# Side chain by side chain: a nanobody against a DUF2624 protein

The starting design is a nanobody (VHH) that the modelling cannot place with any certainty on its target, a DUF2624 domain-containing protein from Bacillaceae. Every structure and binding outcome here is a prediction, with no laboratory measurement behind it.

Target sequence: MKILTMNIYQQIINQKLKTLTPDDLMKYGKQYDIYVSKQQATNVLKLIRKNKNINIFNPDEKNQLLREIARVTSPEVARKLNQLFIKFTS

Starting nanobody: AVQLQASGGGFVQPGGSLRLSCAASGFIFFLFQIGWFRQAPGKEREFVSAIIWGSDITRYADSVKGRFTISRDNSKNTVYLQMNSLRAEDTATYYCAARSLLRRRPGRYDYWGQGTQVTVSS

In silico complex, binder last:
Amino acid sequence: MKILTMNIYQQIINQKLKTLTPDDLMKYGKQYDIYVSKQQATNVLKLIRKNKNINIFNPDEKNQLLREIARVTSPEVARKLNQLFIKFTS
Amino acid sequence: AVQLQASGGGFVQPGGSLRLSCAASGFIFFLFQIGWFRQAPGKEREFVSAIIWGSDITRYADSVKGRFTISRDNSKNTVYLQMNSLRAEDTATYYCAARSLLRRRPGRYDYWGQGTQVTVSS
């Protein structure tokens, strides 16, 4: 069985992120009990796209992004996102 | 919550074909890889095939290459395993599973569906 490299995974994820809309983000959030307004979703997408080179596996870089997300949404949203990150990376 | 439901198993003669379906819900699909596994009685569960949901990147175990094809239909949130030229050795319970692409090592699947039985017999 061939193992895909992390670069391929990142290319696939980055390509999909280019086409996400604020409505898409709200829909995905709702699936995980994360509720944001359309303006909040727009601001989160701006932050993600501005920080496209961030290494979310570096705790300091991840925590800085989460603080920025908390500022444009809420501390509760940031906590739920961190929980989701842990779930999907562990 | 992520949910996976495998279906499409049944009885078939050697040389025959079956198509398995894995209906998936409750996750962000482009972040996941879907895989098929099988387990015969008394044997360890083995990898069969996988697809990255957001692309056409696929993988196959050597024992099924050329006979099995994995595919997806995003409109139905479903992954298929087309099994052709079936042999008695393909008899097993087939499971679909999902893993996050955010994991550092591909190979551990955390979300499992119930299995569907495939029996290949004369």

Residues are numbered sequentially along each chain, not by an antibody scheme. Target residues are always marked as such, and all others belong to the nanobody. Each variant is made from the incumbent, the best design so far, and compared with it.

## The three binding loops

The first variant combines L31G in CDR1 with S55T in CDR2. Without a settled starting pose, neither original residue has an identifiable partner. The variant underperforms in silico and is set aside. Its placement is also uncertain, so contacts cannot show whether removing the leucine side chain or adding a methyl group at position 55 is responsible.

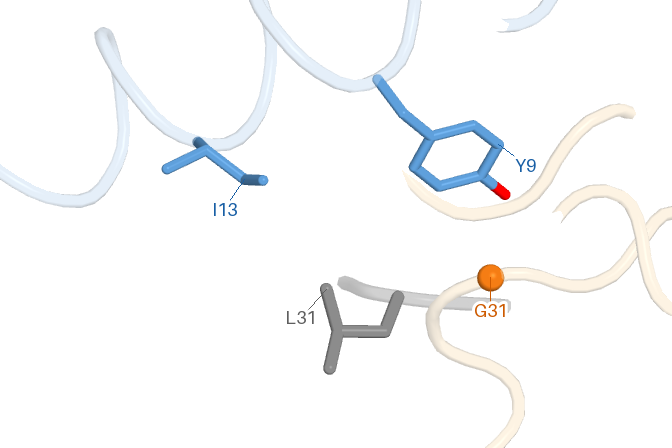
L31G near target Y9 and I13, with the old side chain in gray, the new residue in orange and target residues in blue. The close-ups each come from a single predicted structure, whose polar contacts are dashed; the text counts only contacts that most of the models share.

P106R replaces a CDR3 proline, likewise without assignable contacts, with a flexible, positively charged arginine. The modelled interaction is essentially unchanged, and the starting design remains the incumbent. The arginine finds no lasting partner on the target, which may be why it matters so little.

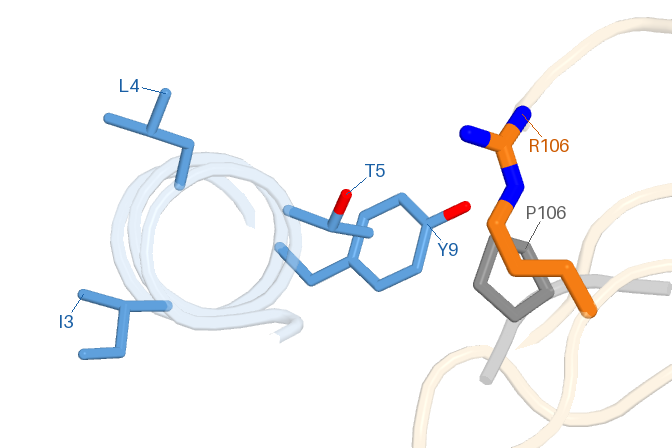
P106R with target I3, L4, T5 and Y9.

G54A adds a methyl group to a CDR2 glycine whose position against the target is undefined. This variant outperforms the start in silico and becomes the incumbent. The nanobody now has a discernible pose, in which A54 just grazes target I12. So slight a contact explains little, but alanine allows fewer backbone conformations than glycine and may steady the loop.

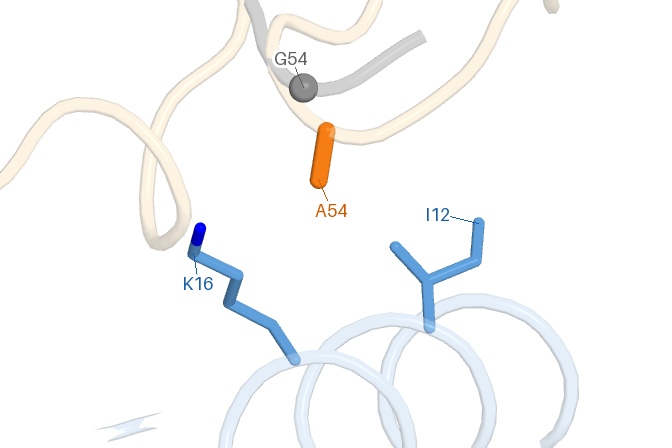
G54A with target I12 and K16.

## Along the target's helices

Next door, S55 rests against target I12, and S55W exchanges it for the largest aromatic side chain. The modelled interaction gets much weaker, so serine stays. With tryptophan the complex no longer has a reliable pose. Although isoleucine is a plausible partner for a ring, there may be too little room here for one.

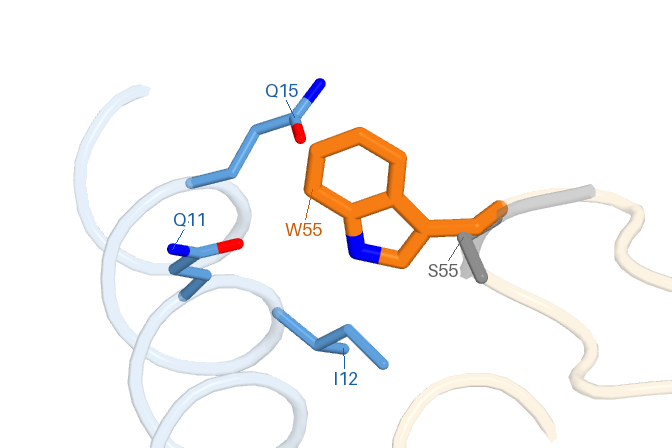
S55W with target Q11, I12 and Q15.

In CDR1, I28 lies against the rings of target Y28 and Y32, and I28Y offers them another tyrosine. The variant underperforms in silico and is dropped. Its placement becomes uncertain, leaving no new contacts to interpret. One reading is that these target rings accommodate a compact aliphatic group more easily than a long, rigid aromatic one.

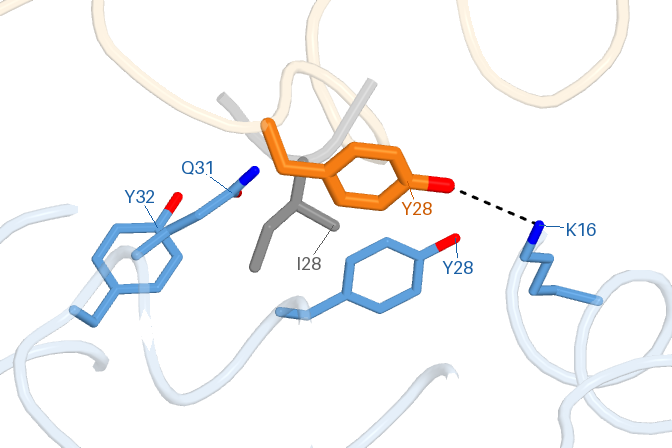
Nanobody substitution I28Y with target K16, Y28, Q31 and Y32.

S100P alters a CDR3 serine that both touches target F88 and hydrogen-bonds to its backbone. The modelled interaction gets much stronger, and P100 joins A54 in the incumbent. Proline gives up the hydrogen bond but stays against target F88. Further along the loop, L102 moves from target F88 to target Y9 and Q10, while R103 gains a hydrogen bond to the backbone of target K87. Proline's constrained ring probably favors a loop shape that positions its neighbors well, which could outweigh the lost bond.

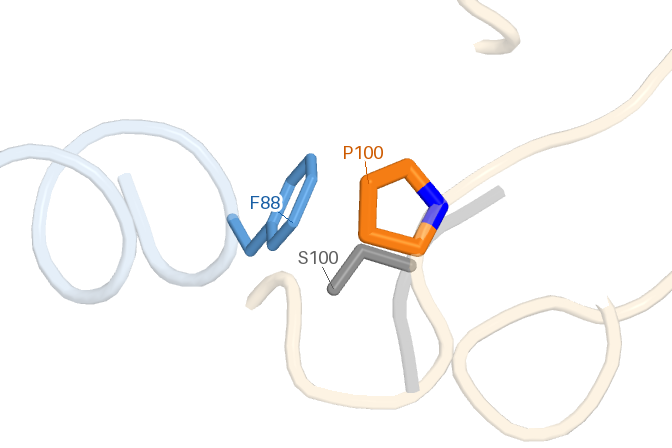
S100P with target F88.

S55D puts a negative charge in place of the serine that leans on target I12. In silico, the variant underperforms the incumbent and is not kept. D55 still meets target I12, while in CDR3, R105 loses its contact with target S90. A carboxylate is costly to strip of water, and an isoleucine offers nothing polar in return. Together with the tryptophan result, this suggests that position 55 suits something small and uncharged.

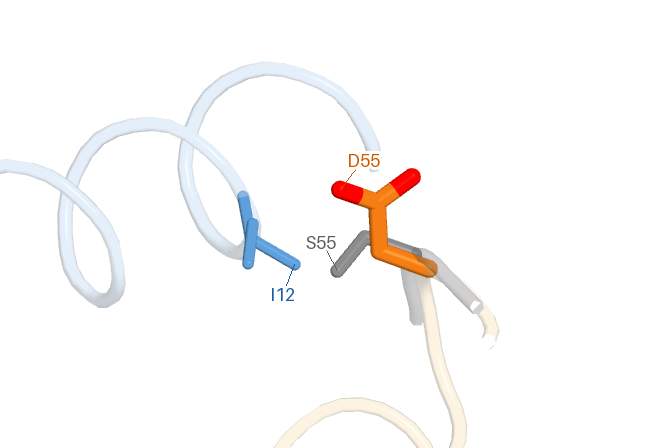
S55D with target I12.

I28P and F32R come together in CDR1, where I28 contacts target Y28 and Y32, and F32 sits against target F88. The pair underperforms by a wide margin in silico, and both original residues stay. No dependable pose remains. Proline could distort the loop, and arginine brings a charge to what was a contact between aromatic rings, but the effects cannot be separated.

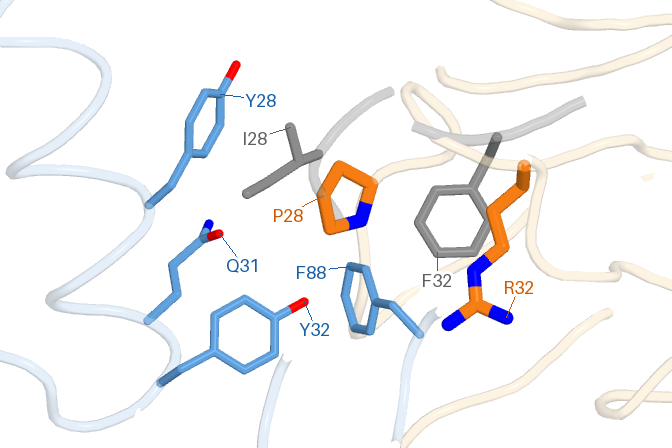
Nanobody substitutions I28P and F32R with target Y28, Q31, Y32 and F88.

F27L shrinks a CDR1 phenylalanine that only brushes target Q31 and Y32. The modelled interaction holds about level, and the incumbent keeps F27. The leucine still skims target Q31, and elsewhere L102 loses touch with target Q10. Position 27 appears to lie at the rim of the interface, where either hydrophobic side chain will serve.

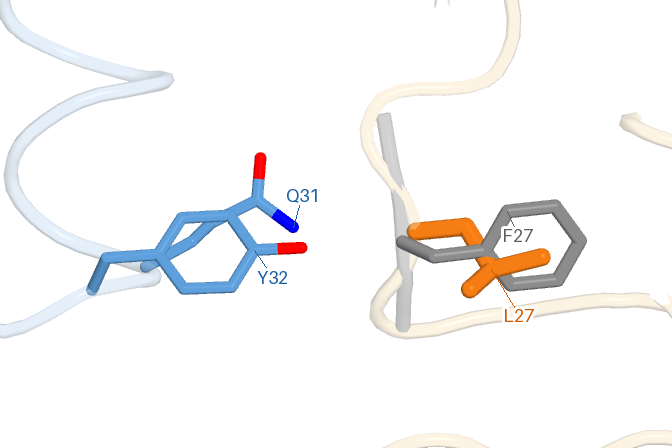
F27L with target Q31 and Y32.

## CDR3 and the end of the target chain

R103 uses its side chain to hydrogen-bond to the backbone of target K87 and S90, and it lies against the latter. Its own backbone also bonds to that of target F88. R103Q substitutes a shorter, neutral amide, and the variant performs on a par with the incumbent in silico, so it is not adopted. Q103 retains only the backbone bond to target F88. The arginine's other contacts seem to bring little net benefit, perhaps because holding a long, flexible side chain in place has its own cost.

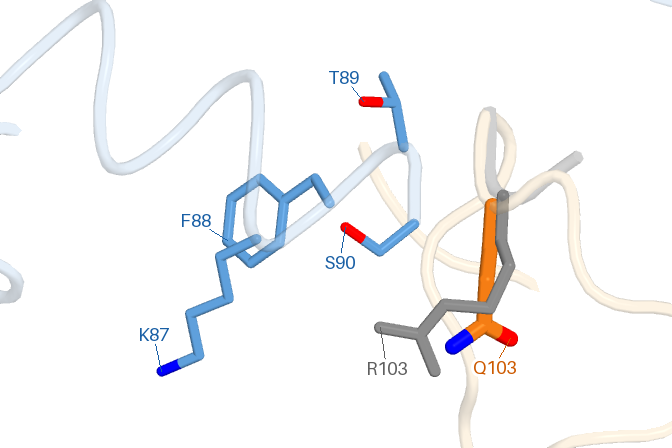
R103Q with target K87, F88, T89 and S90.

R103A cuts the same arginine, with its links to target K87 and S90, back to a methyl group. The modelled interaction gets stronger, and A103 is carried forward. The backbone bond to target F88 survives, L102 gains contact with target T89, and the backbones of R104 and R105 now hydrogen-bond to the backbone of target S90. Glutamine also removes the charge without producing these gains, so small size is the likelier explanation. Alanine may let the loop's main chain settle against the end of the target.

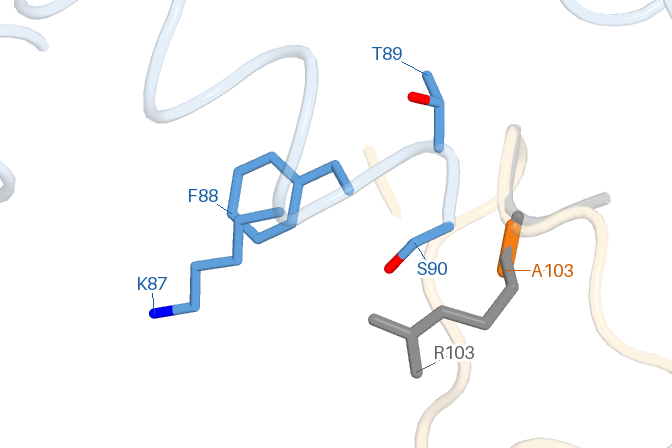
R103A with target K87, F88, T89 and S90.

The neighboring L102 nestles among target Y9, I13, F57 and T89, and L102F enlarges it to an aromatic ring. This variant underperforms heavily in silico, and leucine is retained. The phenylalanine reaches target M6, Y9, Q10, I13 and F57, but no longer target T89. Meanwhile CDR1 loses ground, as F30 parts from target L17 and L20, and L31 from target I13. The larger ring may wedge the nanobody away from these hydrophobic partners. A residue can thus touch more of the target while the predicted interface as a whole suffers.

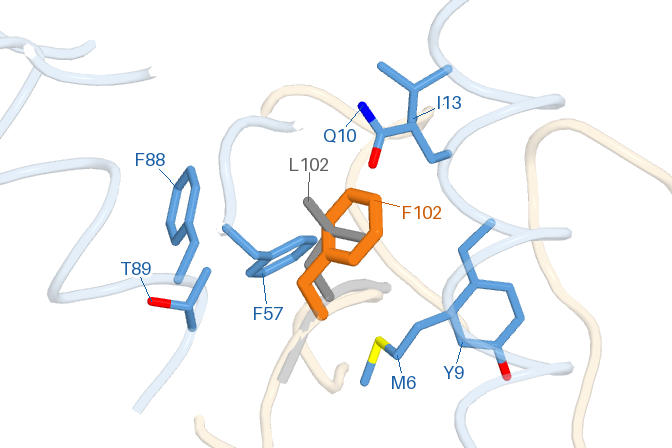
L102F with target M6, Y9, Q10, I13, F57, F88 and T89.

## The target's tyrosines and the CDR3 backbone

The next variant pairs I28T with A103R. In the incumbent, I28 rests on target Y28 and Y32, and A103 shares a backbone hydrogen bond with target F88. The modelled interaction becomes far weaker, and neither substitution is kept.

T28 still touches both target tyrosines and adds hydrogen bonds to target Q31 and Y32. R103 recovers its links to target K87 and S90, but L102 leaves target T89, and the backbone bonds from R104 and R105 to target S90 disappear. The earlier comparison of arginine with alanine suggests that this reversal accounts for some of the decline. A polar threonine against the rings may add to it, although I28T is not tested alone.

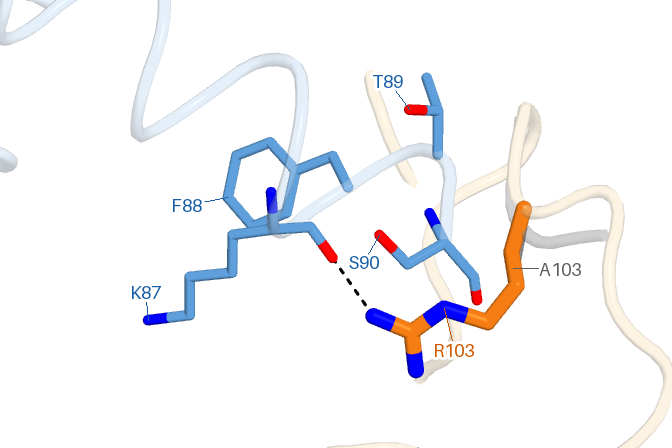
A103R with target K87, F88, T89 and S90.

I28V and I52V each shorten an isoleucine by one carbon, the first against target Y28 and Y32 and the second, in CDR2, against target Y9. Together they outperform the incumbent in silico, and both are carried forward. Each valine keeps the same partners, so the contacts do not explain the gain, and neither substitution can take the credit alone. A smaller side chain that remains branched and nonpolar may simply fit more comfortably at one or both sites.

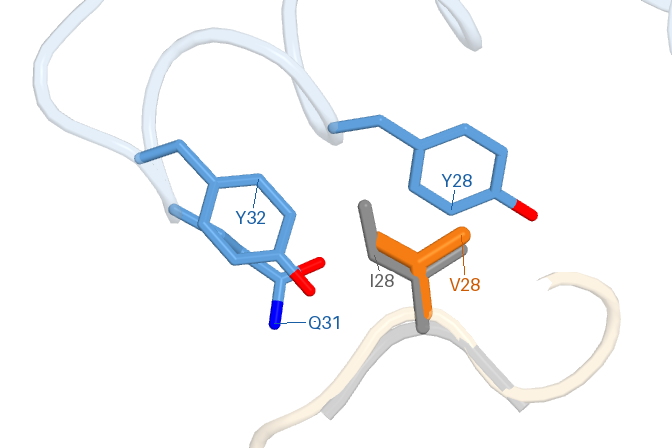
Nanobody substitution I28V with target Y28, Q31 and Y32.

L101V makes a similar trim in CDR3, where the leucine spans target Y9 and I13. The modelled interaction gets weaker, and L101 stays. Valine holds on to target I13 but not target Y9. Nearby, L102 loses contact with target Q10, while R105 comes to rest on target S90. Valine is shorter and branches closer to the backbone, so it probably lacks the reach to bridge neighboring turns of the target helix.

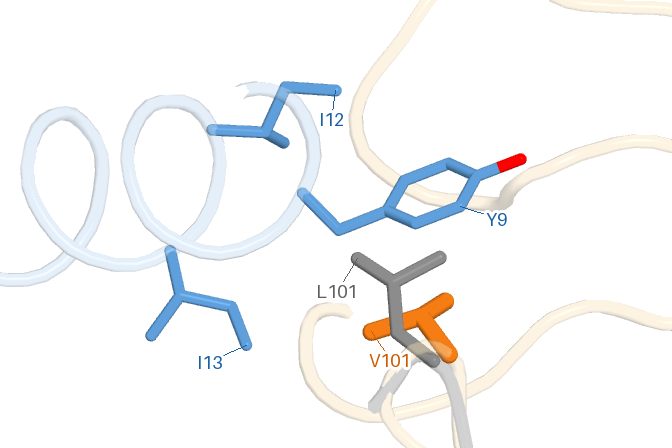
L101V with target Y9, I12 and I13.

A103N places a small amide on the residue whose backbone bonds to target F88. The variant underperforms in silico, leaving alanine in the incumbent. That bond persists, and new hydrogen bonds link the V28 backbone to target Y32 and the R105 side chain to the backbone of target S90. However, L102 loses target T89, and R104 and R105 lose their main-chain pairing with target S90. Arginine, glutamine and asparagine all lack the arrangement seen with alanine, which supports the idea that it needs a very small side chain at position 103.

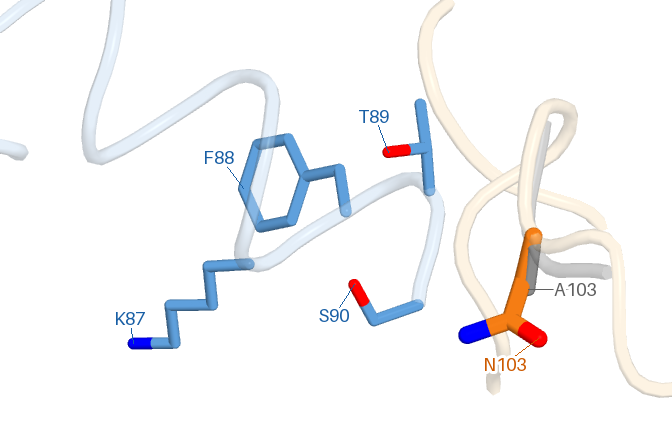
A103N with target K87, F88, T89 and S90.

Q33Y puts an aromatic ring in place of a CDR1 glutamine that makes only glancing contact with target Y9. The modelled interaction weakens sharply, and Q33 is retained. The variant cannot be placed reliably on the target, so the cause is unclear. Tyrosine may crowd the target or the nanobody's own loops, since a light contact need not mean that there is space to fill.

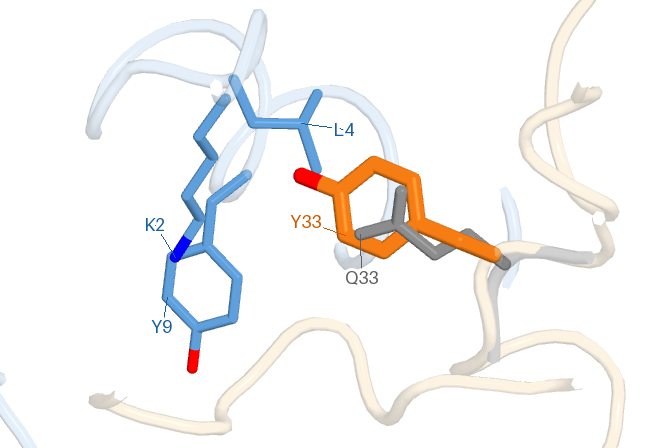
Q33Y with target K2, L4 and Y9.

## The assembled interface

The best design overall carries I28V, I52V, G54A, S100P and R103A. It far outperforms the starting nanobody in silico, and its interface is predicted with confidence.

Final nanobody: AVQLQASGGGFVQPGGSLRLSCAASGFVFFLFQIGWFRQAPGKEREFVSAIVWASDITRYADSVKGRFTISRDNSKNTVYLQMNSLRAEDTATYYCAARPLLARRPGRYDYWGQGTQVTVSS

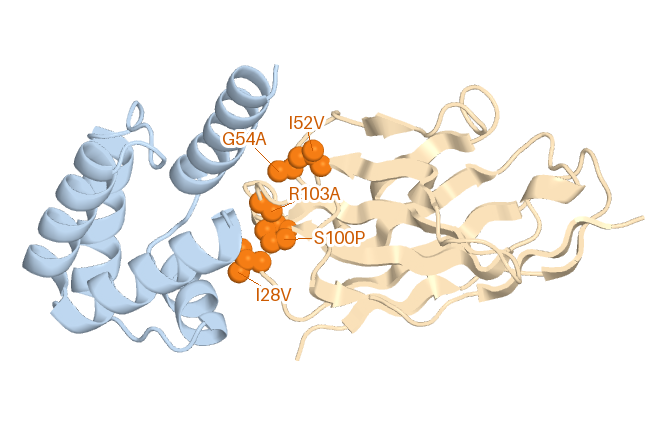
The whole final complex, with the target in pale blue, the nanobody in pale orange and the side chains that differ from the start as orange spheres.

The predictions favor a binder that covers the target's helices with closely fitted hydrophobic side chains. In CDR1, V28 meets target Y28 and Y32, and F30 lies among target I13, K16, L17, L20 and Y28, while L31 contacts target I13 and F32 contacts target F88. CDR2 sets V52 against target Y9 and a small, neutral S55 against target I12, with alanine preferred to glycine at position 54.

In CDR3, the models favor proline at position 100 beside target F88, followed by a pair of leucines. L101 bridges target Y9 and I13, and L102 fits among target Y9, Q10, I13, F57 and T89. The polar part of the interface mainly engages the backbone at the end of the target chain. A small A103 bonds to target F88, the main chains of R104 and R105 pair with target S90, and R108 bonds to target K87 and S90. R104 also rests on target F57 and bonds to the backbone of target T89.

The predictions disfavor aromatic bulk at positions 28, 33, 55 and 102, a negative charge at 55, a shorter side chain at 101 and larger polar residues at 103. Overall, they favor well-sized nonpolar contacts and a CDR3 backbone lying close to the target over additional side-chain hydrogen bonds.